# Substitutions in a minibinder against a SprT-like domain-containing protein

The target is a SprT-like domain-containing protein, possibly represented here by a single domain.

Target sequence: MSQILDKRFLRKLYDCYITLPPFCGWRMPPARKVTFEITDADDHYGLFIPYPMRIQITTQNDSFYLLCDTLLHEMVHLYLFYNGHTDYNQHGEKFKKLSAEVCDTLLLSHEHFG

The 65-residue starting minibinder has the sequence: NEAEEILREMLDYNFGLVRRFPDEAESFKDVFDKLAEYARENGIDITRDELFEALREVAREARRQ

In silico complex, binder last:
């Protein structure tokens, strides 16, 4: 696990990234309403869990590039939940459309984002 | 060393975003402040002022293009 990977850093990344397109044009919760967690897991990179709103990043993220892509991926799930979409936890058509917008806007790899 | 490589990855990723959105460079200050803390904790010879100057320089260069 990276020495820099901690929940305070994840919160700072979140605060920064919600100021960038496309997120700045979306209704996103302020960071204080989101719990950031680091968990040990070997079968997934991240997870968004509601009630309360939580973003978990796992220790499977073994590079900073992957960690940031994972965080941004979970932020799309967070957006869908926060705005009342019941399919927030699926990689359905809404998720794929919004994820493509994120990748296109931030110049990220579509292949590695999901 | 490993800490220097991790710092380089963090800088590369975030400078890439700054180049894309140079007008939002101020939003990165808290992230770069954490990167400076990481450098200090790991004995990497880069100061907070040097990182902030690099942030401003990258943004300035990106606007020129």
């Amino acid at each position: 696990m990276s020495q820099i990977l901690d929940k305070r850093f994840l919160r700072k990344l979140y605060d920064c990234y919600i100021t960038l397109p496309p997120f700045c044009g979306w209704r996103m919760p302020p960071a204080r309403k989101v719990t950031f967690e680091i968990t040990d897991a070997d079968d997934h990179y991240g997870l968004f869990i509601p009630y309360p709103m939580r973003i978990q990043i796992t220790t499977q993220n073994d590079s900073f590039y992957l960690l940031c892509d994972t965080l941004l991926h979970e932020m799309v799930h967070l957006y869908l939940f926060y705005n009342g979409h019941t399919d927030y936890n699926q990689h359905g058509e809404k998720f794929k459309k919004l994820s493509a917008e994120v990748c296109d806007t931030l110049l990220l790899s579509h292949e590695h984002f999901g | 060393n490993e800490a220097e490589e991790i710092l380089r990855e963090m800088l590369d990723y975030n400078f890439g975003l700054v180049r894309r959105f140079p007008d939002e460079a101020e939003s990165f200050k808290d992230v770069f402040d954490k990167l400076a803390e990481y450098a200090r904790e790991n004995g990497i010879d880069i100061t907070r002022d040097e990182l902030f100057e690099a942030l401003r320089e990258v943004a300035r260069e990106a606007r020129r293009q």

The site is a largely nonpolar target surface formed by the N-terminal segment around I4, the helix and loop running from F9 to P21, and the stretches around F64 and L106. The binder meets it with helix 1, helix 2 and the loop between them. All structures and effects below come from a predictive model, and real binding may differ. Each trial modifies the baseline, meaning the best design so far.

## 1. I6→F + E9→F + Y13→Q + N14→K

Carrying I6→F + E9→F + Y13→Q + N14→K, the binder is predicted to bind far less well than the baseline. All four positions lie in helix 1, where I6 only grazes target I4. Binder E9 hydrogen-bonds to the backbone of target F64, which a phenylalanine side chain cannot do. Binder Y13 and N14 hydrogen-bond to target D69 and Y17, respectively. The variant has no reliable placement, so its contacts are unknown.

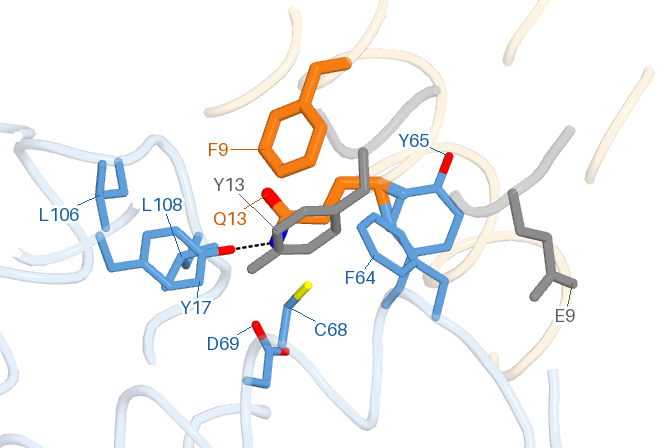
Binder Y13→Q and E9→F near target F64, Y65 and D69, with old side chains gray, new ones orange and target residues blue. Throughout, dashed lines are the polar contacts of just the one model drawn; the text goes by what most predictions agree on, which may be fewer bonds.

## 2. F28→I

The F28→I variant is expected to lose much of its affinity. In helix 2, F28 rests against target C16 and L20, whereas the variant cannot be positioned with confidence. Isoleucine is also hydrophobic, so the loss suggests that the ring's reach or flat shape matters.

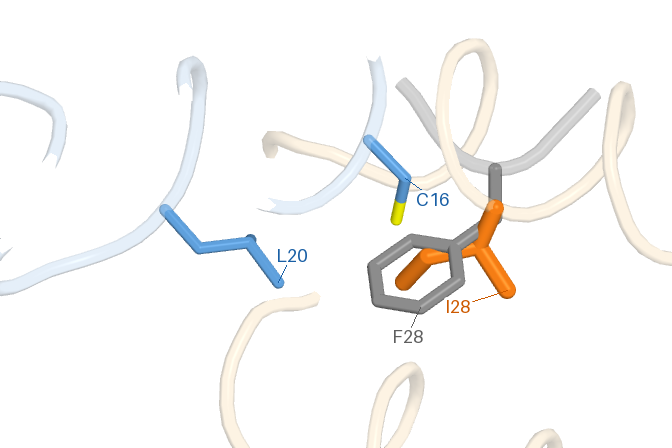
Binder F28→I with target C16 and L20.

## 3. Y13→W + E24→L + F28→Y + D30→G

Were the binder to take on Y13→W + E24→L + F28→Y + D30→G, the predicted result would be a large loss of binding. Binder W13 hydrogen-bonds to target Y17 instead of D69, while binder N14 and L17 lose their contacts with target Y17. Binder L24 and Y28 keep their predecessors' packing. The displaced contacts may contribute, as may glycine's tendency to destabilize a helix, but neither is isolated.

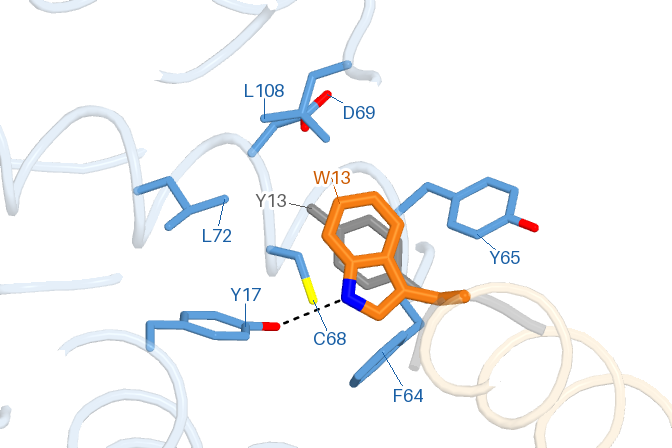
Binder Y13→W with target Y17, F64, Y65 and D69.

## 4. E9→D + Y13→F + F28→W + K34→L

With E9→D + Y13→F + F28→W + K34→L, modelled binding falls far below the baseline, and no dependable complex emerges. Binder F13 lacks the hydroxyl that bonded to target D69, and L34 lacks the charge that paired with target D6. The binder also gets a shorter side chain at 9 and a bulkier one at 28. These effects cannot be separated.

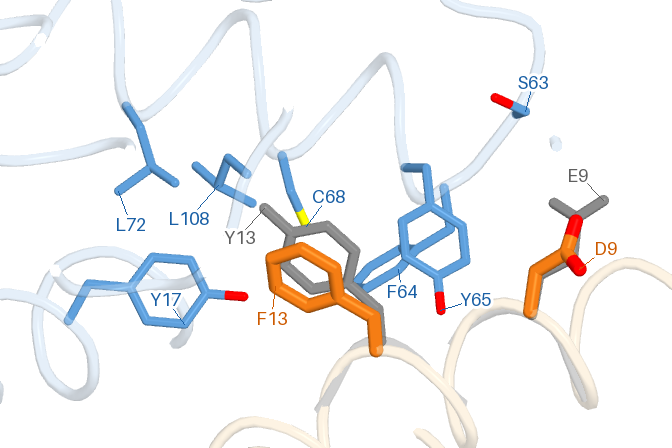
Binder Y13→F and E9→D near target F64, Y65 and C68.

## 5. K34→R

The K34→R variant is predicted to gain affinity and becomes the baseline. In helix 2, K34 packs against target I4 and F9 and forms a salt bridge with target D6. Arginine keeps the packing and extends it to target K12, without the salt bridge. The gain may therefore reflect broader side-chain contact rather than charge pairing.

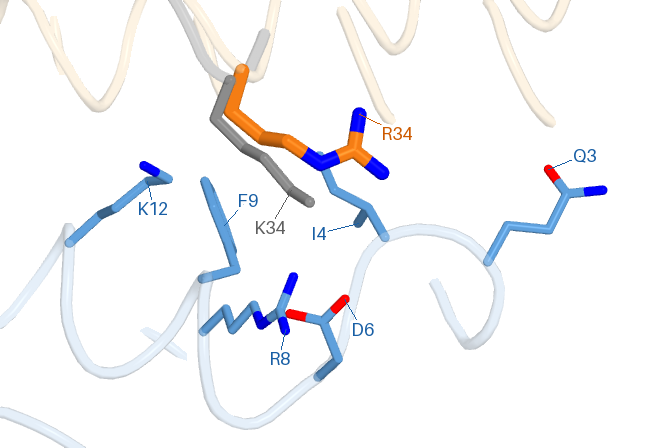
Binder K34→R with target I4, D6, F9 and K12.

## 6. M10→Q + Y13→H + D30→A + R34→D

Introducing M10→Q + Y13→H + D30→A + R34→D is expected to weaken binding sharply. Binder M10 touches target I4, F9 and F64, but the polar Q10 retains only F64. Binder H13 makes only glancing contacts, and binder E9 and N14 lose their hydrogen bonds. Binder A30 packs against target K12 and D34 forms a salt bridge with it, which apparently fails to offset the looser fit of helix 1.

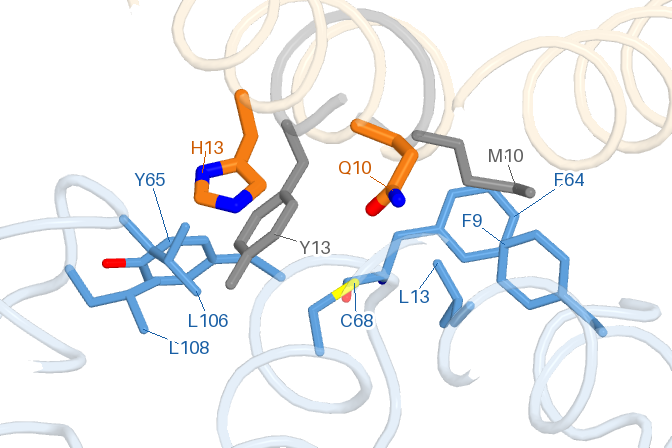
Binder Y13→H and M10→Q near target F9, F64 and Y65.

## 7. E37→R

Carrying E37→R, the binder is strongly impaired in predicted binding relative to the baseline. Neither side chain at this helix 2 position contacts the target steadily. The binder shifts, and its M10 loses contact with target F9. The charge reversal may act indirectly, but the contacts do not show how.

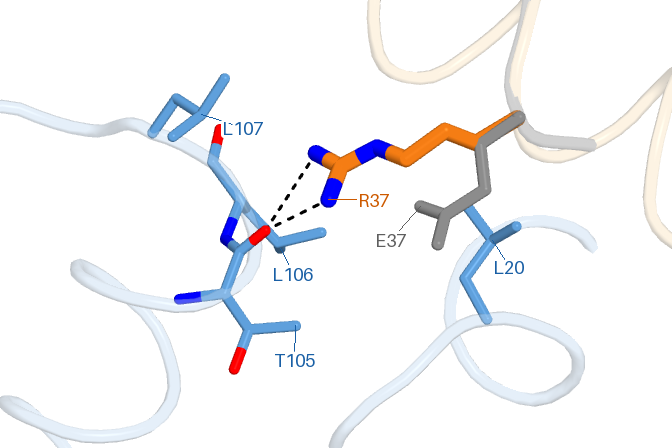
Binder E37→R, with the old binder laid onto the new pose and target L20, T105, L106 and L107 drawn.

## 8. Y38→M

The Y38→M variant is modelled to lose considerable affinity. In helix 2, Y38 lies against target Q3 and I4. Methionine keeps only I4, and binder R34 loses its own contact with that residue. A broad, rigid ring probably supports the target's N-terminal segment better than a flexible chain does.

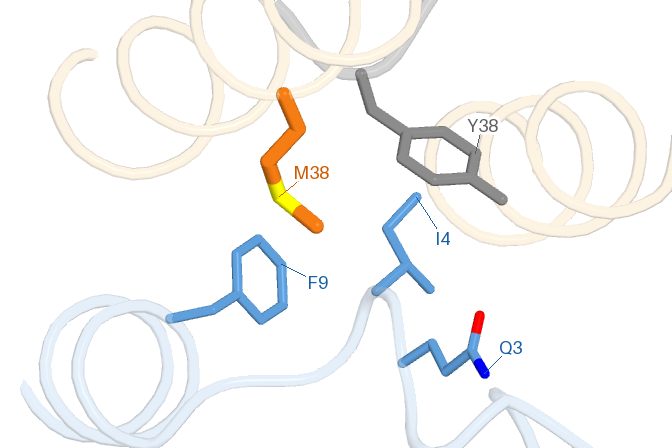
Binder Y38→M with target Q3, I4 and F9.

## 9. E2→Y + Y13→A + S27→F + R34→L

Were the binder to adopt E2→Y + Y13→A + S27→F + R34→L, predicted binding would drop steeply, leaving its position uncertain. Binder E2 scarcely meets the target, but A13 removes a ring that packs against target Y65, C68 and L108. Binder F27 cannot reproduce serine's hydrogen bond to target T19, and L34 has less reach than arginine. Any of these changes could contribute.

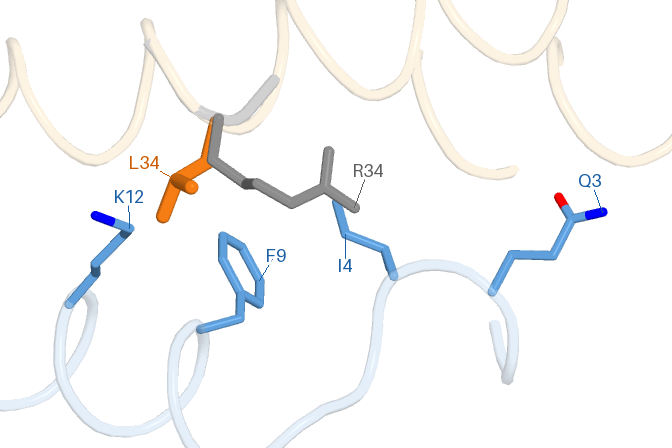
Binder R34→L near target I4, F9 and K12, with the variant laid onto the earlier design's pose.

## 10. Y38→R

With Y38→R, the binder is predicted to be far weaker than the baseline and finds no well-defined position. A flexible, charged chain replaces the ring against target Q3 and I4. Together with the methionine result, this suggests that a long side chain is no substitute for tyrosine here.

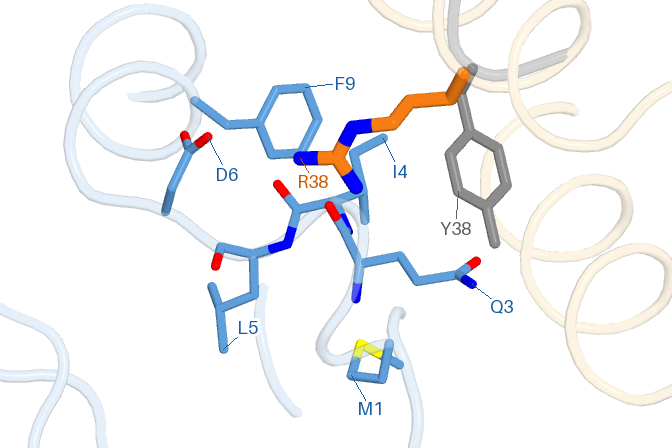
Binder Y38→R near target Q3 and I4, with the variant laid onto the earlier design's pose.

## 11. I6→Y + M10→F + R20→E + S27→I

The I6→Y + M10→F + R20→E + S27→I variant is expected to lose affinity heavily, and its placement is unresolved. The new rings may crowd the space where binder I6 meets target M1 and binder M10 meets target I4, F9 and F64. Binder E20 and I27 also lack the donors that bonded to the target's T105 backbone and T19, respectively.

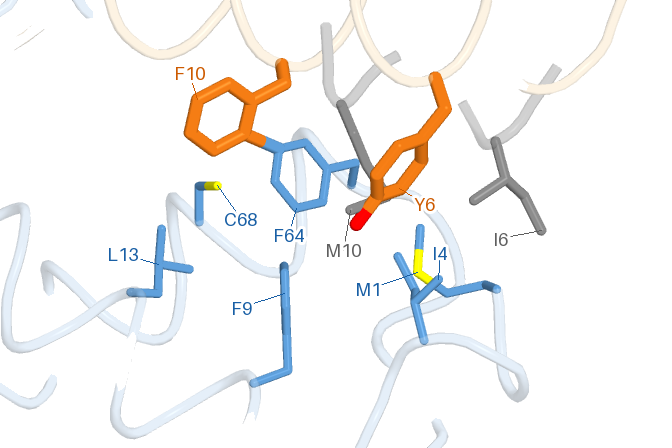
Binder M10→F and I6→Y near target M1, I4, F9 and F64.

## 12. F21→L + D30→A + R34→Y + N42→G

Taking on F21→L + D30→A + R34→Y + N42→G produces a large computed loss of binding, with no trustworthy arrangement of the two chains. Binder D30 and N42 are peripheral, but the loop residue F21 spans target L20, P21, T105 and L106. Leucine may cover that patch poorly, although the rigid ring at binder 34 or the glycine in helix 2 could also be responsible.

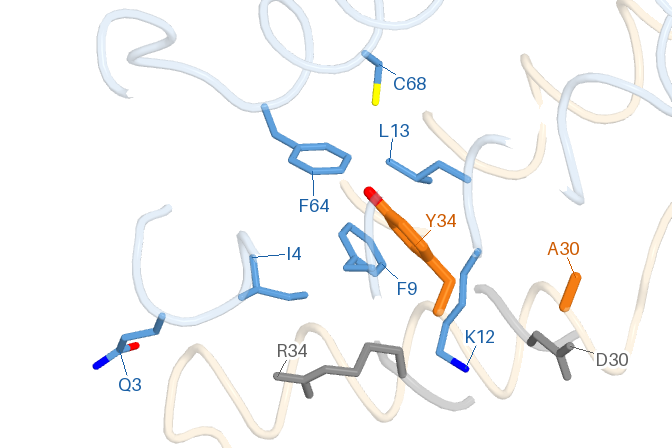
Binder R34→Y and D30→A near target F9 and K12, with the variant laid onto the earlier design's pose.

## 13. Y13→I + L17→I + F21→S + E24→N

Carrying Y13→I + L17→I + F21→S + E24→N, the binder falls well short of the baseline in predicted binding, and its contacts cannot be assigned. In the baseline, binder L17, F21 and E24 all pack against target L20. Serine removes much of that nonpolar cover, a plausible cause, and the isoleucines also reshape the face of helix 1.

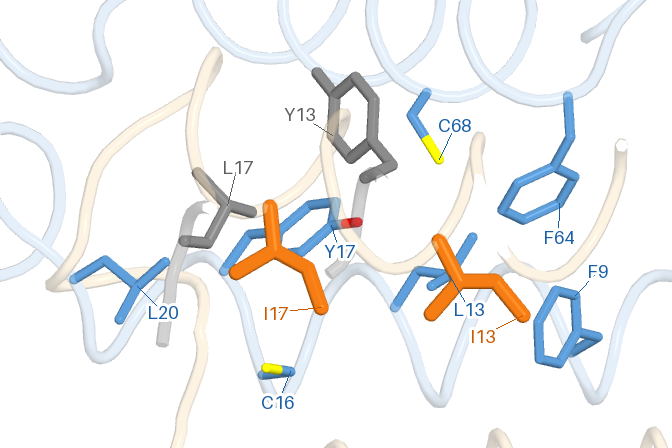
Binder Y13→I and L17→I near target Y17, L20 and F64, with the variant laid onto the earlier design's pose.

## 14. Y13→E + G16→R + R34→E + E37→R

The Y13→E + G16→R + R34→E + E37→R variant is predicted to gain affinity and becomes the baseline. In helix 1, E13 packs against target F64 and Y65, giving up tyrosine's bond to target D69. Binder R16 reaches the backbone of target L106 with a hydrogen bond, where glycine had no steady contact. Binder N14 and L17 lose contact with target Y17, as in trial 3, so that loss need not be decisive.

In helix 2, E34 forms a salt bridge with target R8 and packs against target F9 and K12, while R37 pairs with target D6. Each also lies near a like charge. Since E37→R alone lowered predicted binding, its effect seems to depend on context, perhaps on the neighboring E34. No single substitution can be credited.

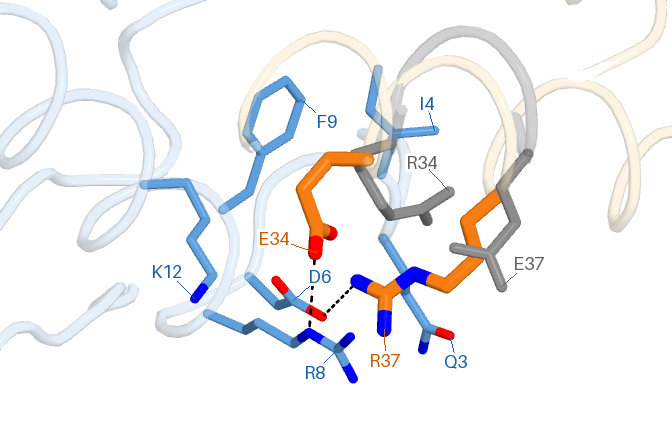
Binder R34→E and E37→R with target D6, R8, F9 and K12.

## 15. R16→E

Were the binder to take on R16→E, the expected result would be a large loss of binding. Glutamate cannot donate the hydrogen bond to the backbone of target L106 and only brushes target L107. Binder L35 also loses contact with target F9. This supports a role for the long donor side chain, though the new negative charge may be unfavorable in itself.

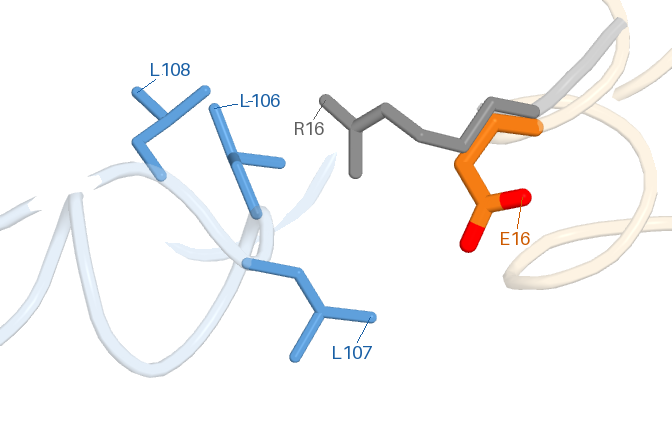
Binder R16→E with target L106, L107 and L108.

## 16. E2→R + E9→D + E24→K + L35→I

With E2→R + E9→D + E24→K + L35→I, predicted binding improves on the baseline, and the substitutions are kept. Binder R2, in place of a glutamate without steady contacts, hydrogen-bonds to the backbone of target D62. Binder K24 keeps the packing against target L20 and adds a bond to the backbone of target T19. Binder D9 loses target F64 but retains Y65, I35 still meets target F9, and D30 gains a salt bridge with target K12. The new polar contacts plausibly outweigh the loss, though none is tested alone.

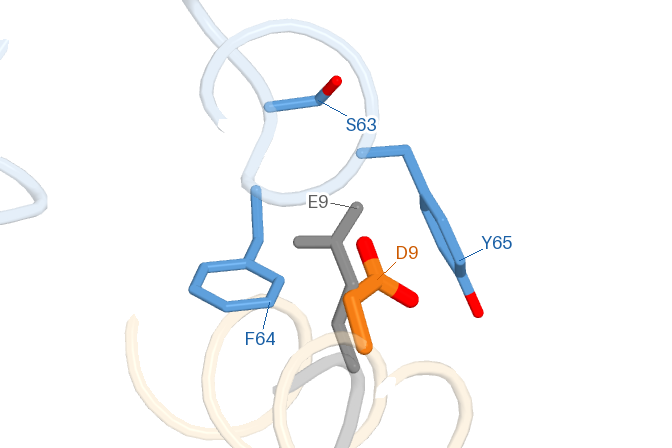
Binder E9→D with target S63, F64 and Y65.

## The best design

The trial 16 design is the best overall, with a confidently modelled interface and far better predicted binding than the start. It carries E2→R + E9→D + Y13→E + G16→R + E24→K + K34→E + L35→I + E37→R.

Final sequence: NRAEEILRDMLDENFRLVRRFPDKAESFKDVFDEIARYARENGIDITRDELFEALREVAREARRQ

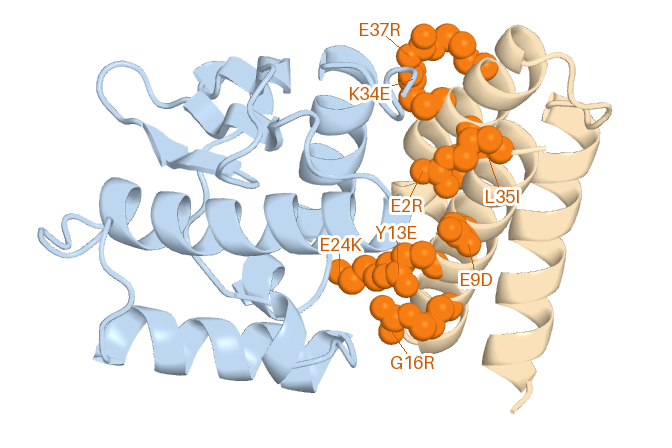
The whole final complex, with the target pale blue, the binder pale orange and the side chains that differ from the start as orange spheres.

## What the target wants from a binder

The predictions favor a nonpolar center. Binder M10 and I35 cover target F9, V31 meets target L13 and C16, and the rings of F21 and F28 flank target L20. Single substitutions support keeping F28 and also Y38, although Y38 is not among the final design's contacts. Position 13 need not be aromatic, since glutamate serves against target F64 and Y65.

Around that center, the predictions favor long hydrogen-bond donors at binder 2, 16, 20 and 24, which reach the target backbone at D62, L106, T105 and T19, respectively. Only position 16 is tested individually. The small hydroxyl side chain of binder S27 also bonds to target T19. On helix 2, binder D30, E34 and R37 complement target K12, R8 and D6.

The predictions argue against isoleucine at binder 28, methionine or arginine at 38, glutamate at 16, and arginine at 37 introduced without accompanying changes. Adding bulk at 6, 10 and 27 or shrinking F21 also looks unfavorable, though that evidence comes only from combined substitutions.